The starting design, a 69-residue minibinder, lays a small β-sheet against the strands and a helix of its target, a DUF4143 domain-containing protein from Rickettsia bellii.

Target sequence: MEQLEKYYAKGSLFENMIIIEILKNRLNKGKEEGIYFWRNSHGHELDILIESDKLTPIEVKASKTIIQEFFKGINYWSSLANQEKGYLVYTGDTEQIRGNIEVLPWNKINKIIT

Starting binder: DRERAIRRVERQLRRRGVEPTSVELSPLSPDRYLFRVEAQGVRGLLVMDRALNKVLEAVDGPDDFDFFQ

Predicted structure:
Amino acid sequence: MEQLEKYYAKGSLFENMIIIEILKNRLNKGKEEGIYFWRNSHGHELDILIESDKLTPIEVKASKTIIQEFFKGINYWSSLANQEKGYLVYTGDTEQIRGNIEVLPWNKINKIIT
Amino acid sequence: DRERAIRRVERQLRRRGVEPTSVELSPLSPDRYLFRVEAQGVRGLLVMDRALNKVLEAVDGPDDFDFFQ
């Protein structure tokens, strides 16, 4: 409960739901938590970084419509880390690929963790 | 020079009142170091520009959301 309470305090209901689901999936697989948060620093905002073999940026937006601004945080992290892959989770229905970023409906987030 | 980078990170943490119990350095990219920091049960990440020997970004762990803020 303490772990869930701190995540509920950090963002919108949708964002918290996605973070909690990712955390549950990692714990169910016996993995360490490995979740980090990034607040608006230098005008760049990124919701979470997930640590597996690499630090993977994940942006979460409660929107069915995708705008270019949603990718700014992922792109910034990629420029710092020279990393190839990021994810945008949203409330629409369609999976898409936008360059190095995979756009996923919220009910498909199991693809991030596998 | 890795030692200098580690000492700089430790110094910045101590200015914030944080005494690190572990500071692990790894390359993040050709121009960037990544530090995984543990202190008093808290976790965080720091990104440093190698050429400038300066911390560019700080990222908090889940238990310590404002650790570096």

The binder's L28 and V47 rest on the target's W77, while its L45 and V59 cover target Y36. Binder R36 and R43 form salt bridges with target E51 and E33, and binder D60 pairs backbone to backbone with target F37. All structures and binding outcomes here are computed, with no measurement behind them. Each mutant is built on the baseline, the best design so far.

## Mutant 1

The swaps are P to L at position 30, R to L at 43 and V to K at 59. P30 has no steady contact, R43 bonds to target E33 and Y36, and V59 packs against target Y36, W38 and L49. The prediction is a large regression, with no reliable pose. Losing a salt bridge or pushing a charge into a hydrophobic patch could each be responsible.

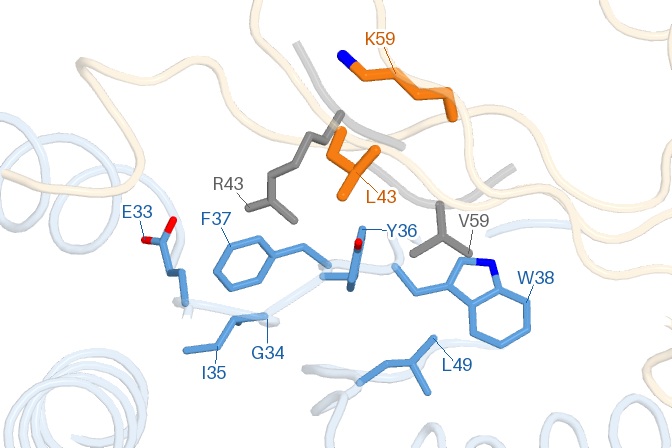
V59K and R43L near target E33, Y36 and W38, with old side chains gray, new ones orange and target residues blue. Throughout, dashed lines are the polar contacts of just the one model drawn; the text follows the consensus of the predictions, so the two can differ.

## Mutant 2

This mutant changes S to H at position 29, L to M at 34 and P to K at 62. S29 hydrogen-bonds to the backbone of target L80, while L34 and P62 lean on target L55 and Y7. The variant is predicted to bind far worse, and its placement is uncertain. Three contact sites change together, so none can be singled out.

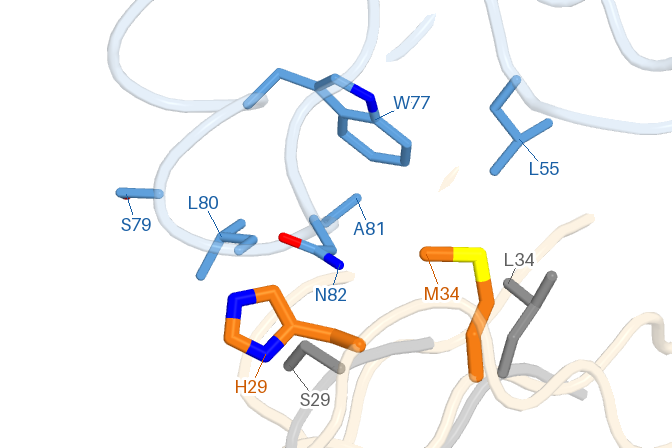
S29H and L34M beside target L55, L80 and A81.

## Mutant 3

G to L at position 61 replaces a loop residue that grazes target K10, I35, Y36 and F37. The swap is a large predicted loss for binding. No dependable pose emerges. The loop may need glycine's small size or backbone freedom to lie beside the target strand.

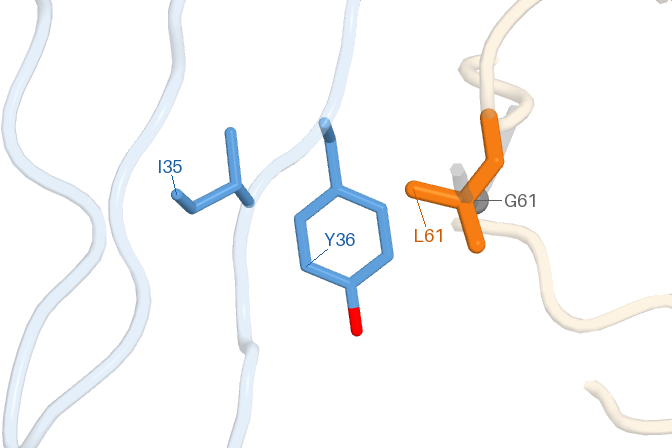
G61L next to target I35 and Y36.

## Mutant 4

L to I at position 45 alters a strand residue packed against target Y36 and L55. Predicted affinity is greatly reduced, and the complex cannot be modelled with confidence. Isoleucine is as hydrophobic as leucine but branches nearer the backbone, so shape probably matters here.

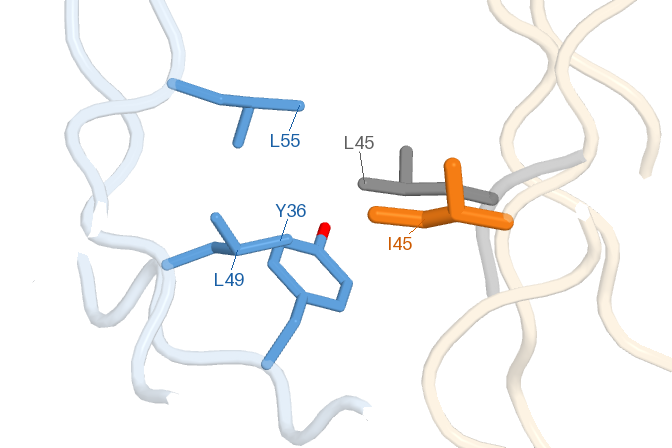
L45I among target Y36, L49 and L55.

## Mutant 5

Here the swaps are L to W at position 34, L to I at 45 and A to V at 58. Both leucines touch target L55, L45 also meets target Y36, and A58 brushes target W38. The mutant computes as a steep regression, without a settled pose. The swap at 45 is costly alone and may explain this.

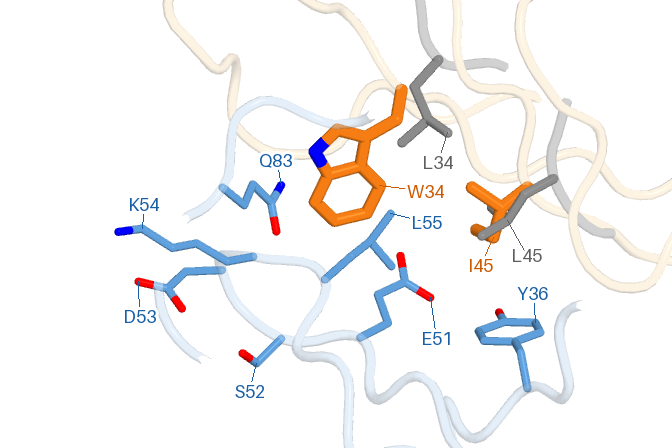
L45I and L34W around target Y36 and L55.

## Mutant 6

The changes are L to T at position 28, V to M at 59 and G to E at 61. L28 lies on target W77 and A81, V59 covers target Y36, W38 and L49, and G61 skims the target strand. The variant is expected to bind much more weakly, and finds no convincing position. Losing G61 may again matter, though the other swaps could contribute.

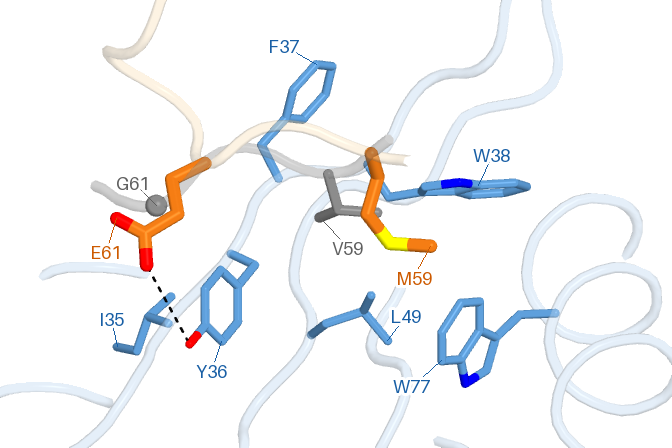
V59M and G61E near target I35, Y36 and W38.

## Mutant 7

F to Y at position 65 adds a hydroxyl to a loop residue with no lasting target contact. This is a predicted loss for binding, and the pose becomes unreliable. The contacts offer no explanation.

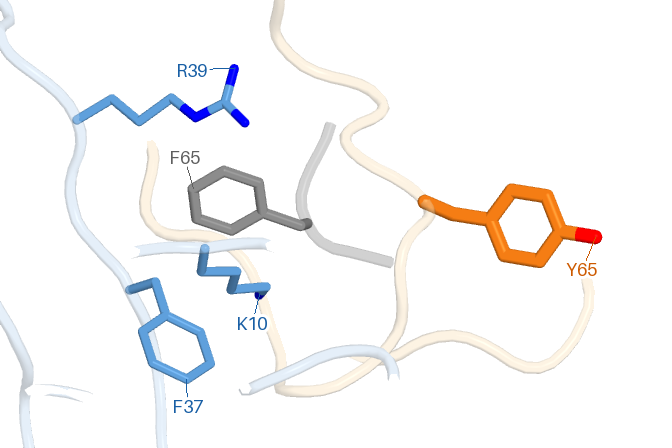
F65Y with target K10, F37 and R39.

## Mutant 8

This mutant combines L to K at position 28, L to I at 45 and V to P at 59. L28 packs on target W77 and A81, and the other two share target Y36. Modelled affinity falls sharply, leaving no trustworthy pose. Besides the costly I45, the mutant puts a charge on a hydrophobic patch and a proline, which lacks a backbone NH, in a strand.

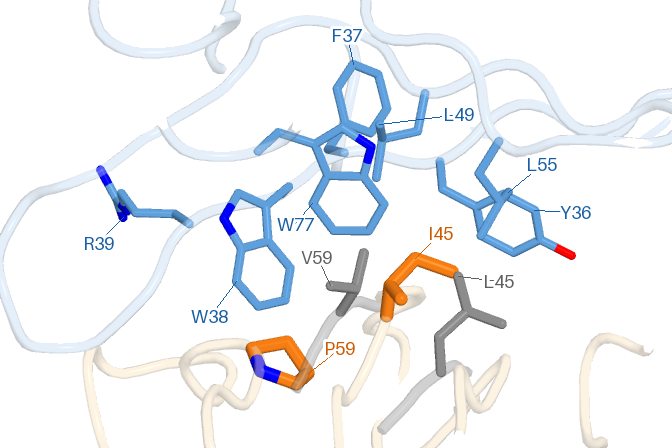
L45I and V59P facing target Y36, W38 and L55.

## Mutant 9

L to V at position 28 shortens the side chain resting on target W77 and A81. The result is a large predicted step down from the baseline, with the binder's placement in doubt. Valine probably falls short of the helix surface that leucine reaches.

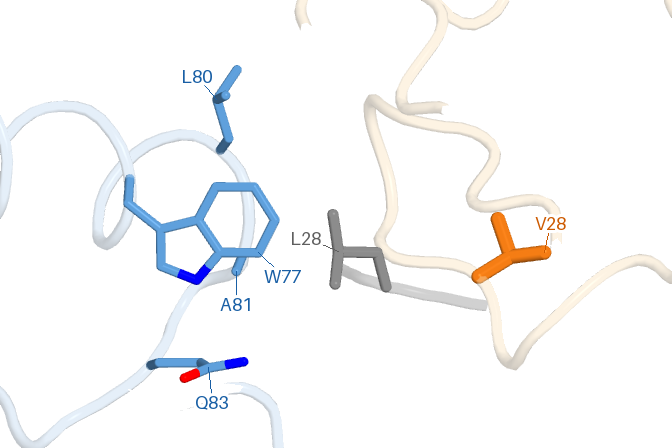
L28V opposite target W77, L80 and A81.

## Mutant 10

L to F at position 56 changes a residue in the fourth strand that makes no steady target contact. The variant is predicted to bind better and becomes the baseline.

F56 packs against target W38, L49, W77 and L80, and the pose shifts. Binder E57 and V59 gain backbone hydrogen bonds to target R39 and F37, and V59 also packs on that arginine. Binder R43 loses its hydrogen bond to target Y36, and E57 leaves target Y76. The ring likely fills a hydrophobic pocket that leucine leaves open, seating the binder's edge strand for better pairing.

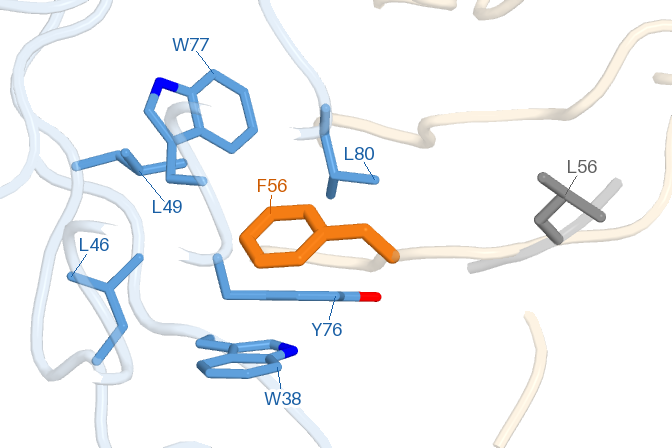
L56F among target W38, L49, W77 and L80.

## Mutant 11

The swaps are L to F at position 28, L to A at 34 and D to E at 60. L28 now touches target W77, L80 and A81, and L34 touches target L55. D60 forms a salt bridge with target K6 and contacts target Y7 and Y36. Together the swaps are a heavy predicted loss.

F28 keeps leucine's partners, but A34 loses its contact. E60 gives up the salt bridge, hydrogen-bonds to the backbone of target G34 and approaches the like-charged target E32. The binder's 61–62 loop gains contacts, while its L45 and R32 lose their packing. Thinner hydrophobic cover and charge repulsion are both plausible causes.

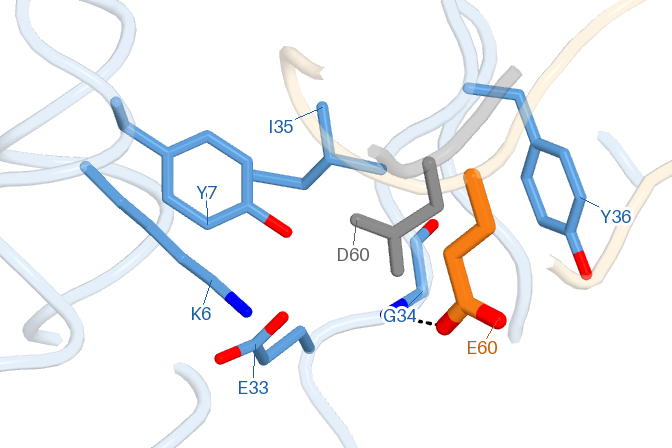
D60E near target K6, Y7, E33 and G34.

## Mutant 12

This mutant changes R to M at position 43, L to I at 45 and A to P at 58. R43 now only grazes target E33, G34 and Y36, whereas L45 and A58 pack on that tyrosine, and L45 also on target L55. Computed affinity is much reduced, and no clear pose remains. I45 is again suspect, and proline may distort the pairing strand.

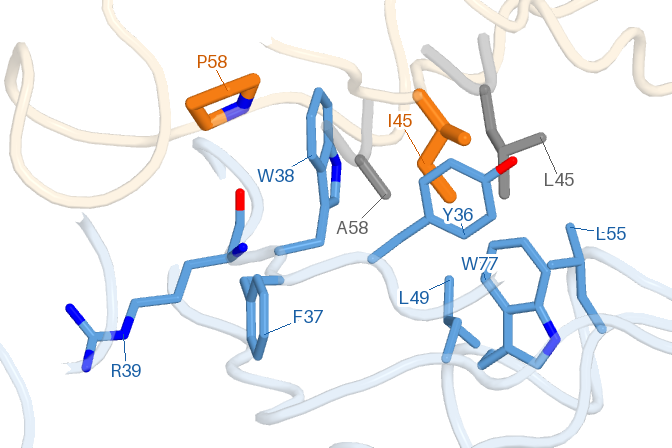
L45I and A58P beside target Y36, W38 and L55.

## Mutant 13

M to F at position 48 swaps a third-strand residue with no steady target contact. The prediction is an improvement, and F48 joins the baseline. It makes no steady contact either, and binder D60 loses its hydrogen bond to target Y7. The interface does not explain the gain, though firmer packing within the binder might.

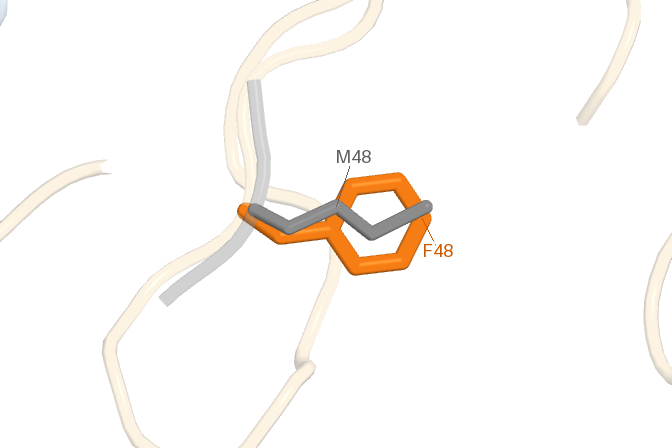
M48F, with no target residue close enough to be drawn.

## Mutant 14

L to E at position 28 puts an acid where leucine meets target W77, L80 and A81. The variant is predicted to bind far worse and lacks a credible pose. A carboxylate would probably shed water here without finding a compensating partner.

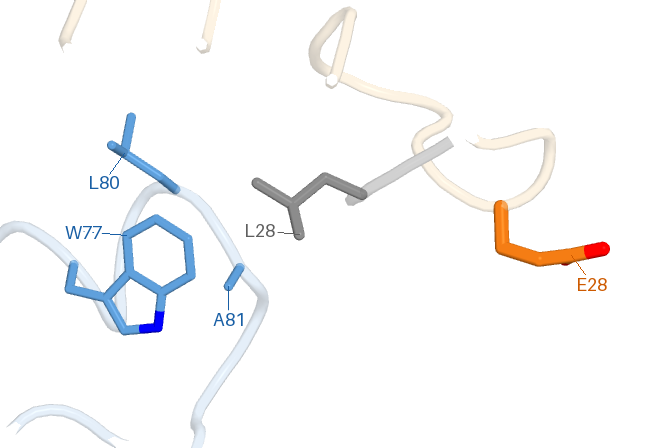
L28E facing target W77, L80 and A81.

## Mutant 15

The swaps are S to K at position 29, R to V at 32 and G to W at 44. S29 hydrogen-bonds to the backbone of target L80 and touches target A81 and N82. R32 lies against the same leucine, and G44 brushes target Y36. The combination is a predicted loss for binding.

K29 bonds instead to the backbone of target S79 and packs on target L80, which V32 hardly reaches. W44 adds no real contact. A looser hold on the helix end may be the cause.

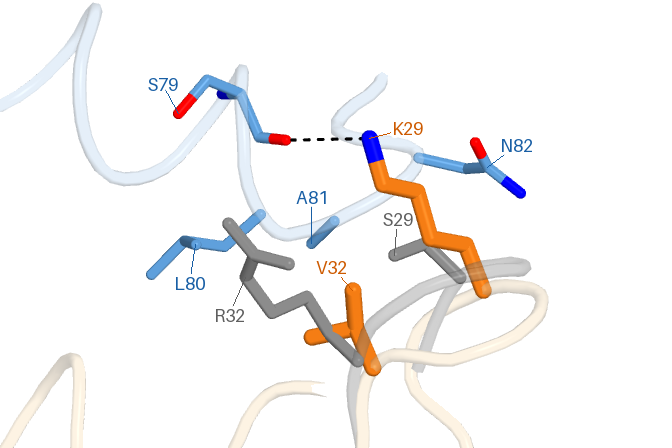
S29K and R32V by target S79, L80, A81 and N82.

## Mutant 16

R to I at position 43 replaces a side chain in only glancing contact with target E33 and Y36. Predicted affinity drops steeply, and the pose is no longer secure. Such light contacts explain little, but arginine's charge may suit the nearby acidic target loop, as all three hydrophobic replacements occur in poorer mutants.

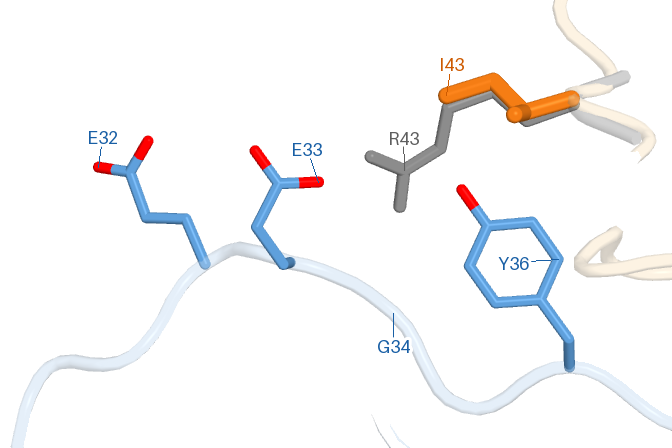
R43I near target E32, E33 and Y36.

## Mutant 17

The changes are Q to D at position 40, V to S at 59 and D to K at 66. Q40 has no steady contact, V59 pairs with the backbone of target F37, and both V59 and D66 touch target R39. The mutant is a predicted improvement, and all three swaps are kept.

S59 retains the backbone bond, while D40 and K66 make no steady contact. Binder A58 and D60 cease packing on target Y36. These changes do not account for the gain, and no single swap can take the credit.

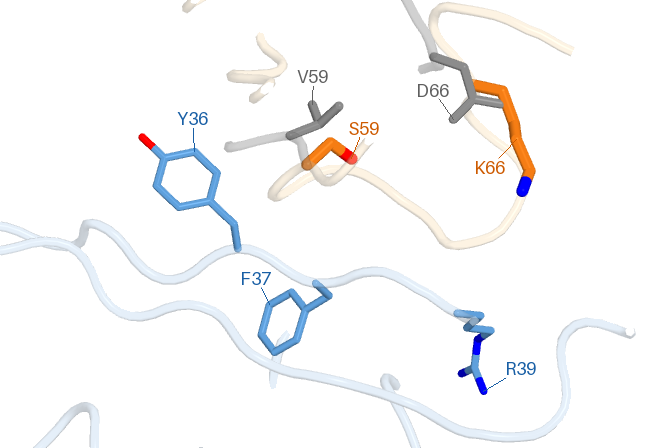
V59S and D66K near target Y36, F37 and R39.

## What the target asks of a binder

The best design overall is mutant 17, which carries D40, F48, F56, S59 and K66. It has a confidently modelled interface and is predicted to bind far better than the start.

Final binder: DRERAIRRVERQLRRRGVEPTSVELSPLSPDRYLFRVEADGVRGLLVFDRALNKVFEASDGPDDFKFFQ

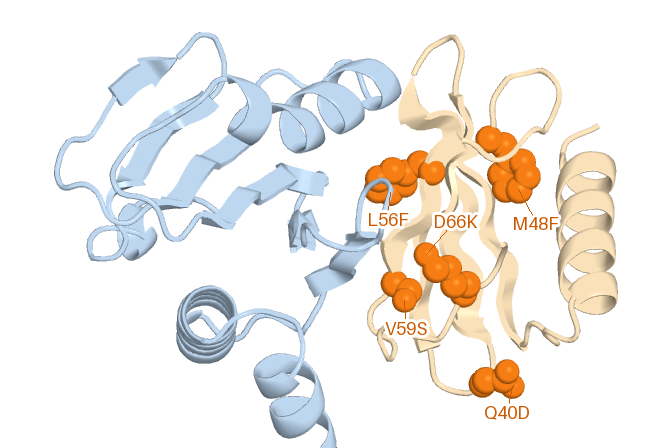
The whole final complex, with the target pale blue, the binder pale orange and side chains that differ from the start as orange spheres.

The predictions favor a hydrophobic center built around phenylalanine at binder position 56, set among target W38, L49, Y76, W77 and L80. Beside it, they favor leucine at 28 against the target helix and at 45 against target Y36 and L55, with binder V47 resting on target W77. The binder's edge strand pairs with target F37 through the backbone at 59, where serine suffices, and glycine suits position 61.

Polar contacts line the rim. Binder S29 bonds to the backbone of target L80, and binder R36, D60 and D63 form salt bridges with target E51, K6 and R39. The predictions also favor arginine at 43 and phenylalanine at 48 and 65, despite their scant contacts.

They weigh against a shorter or charged residue at 28, isoleucine at 43 or 45, and bulk at 61. Proline in the pairing strand also looks risky, although it appears only alongside other swaps.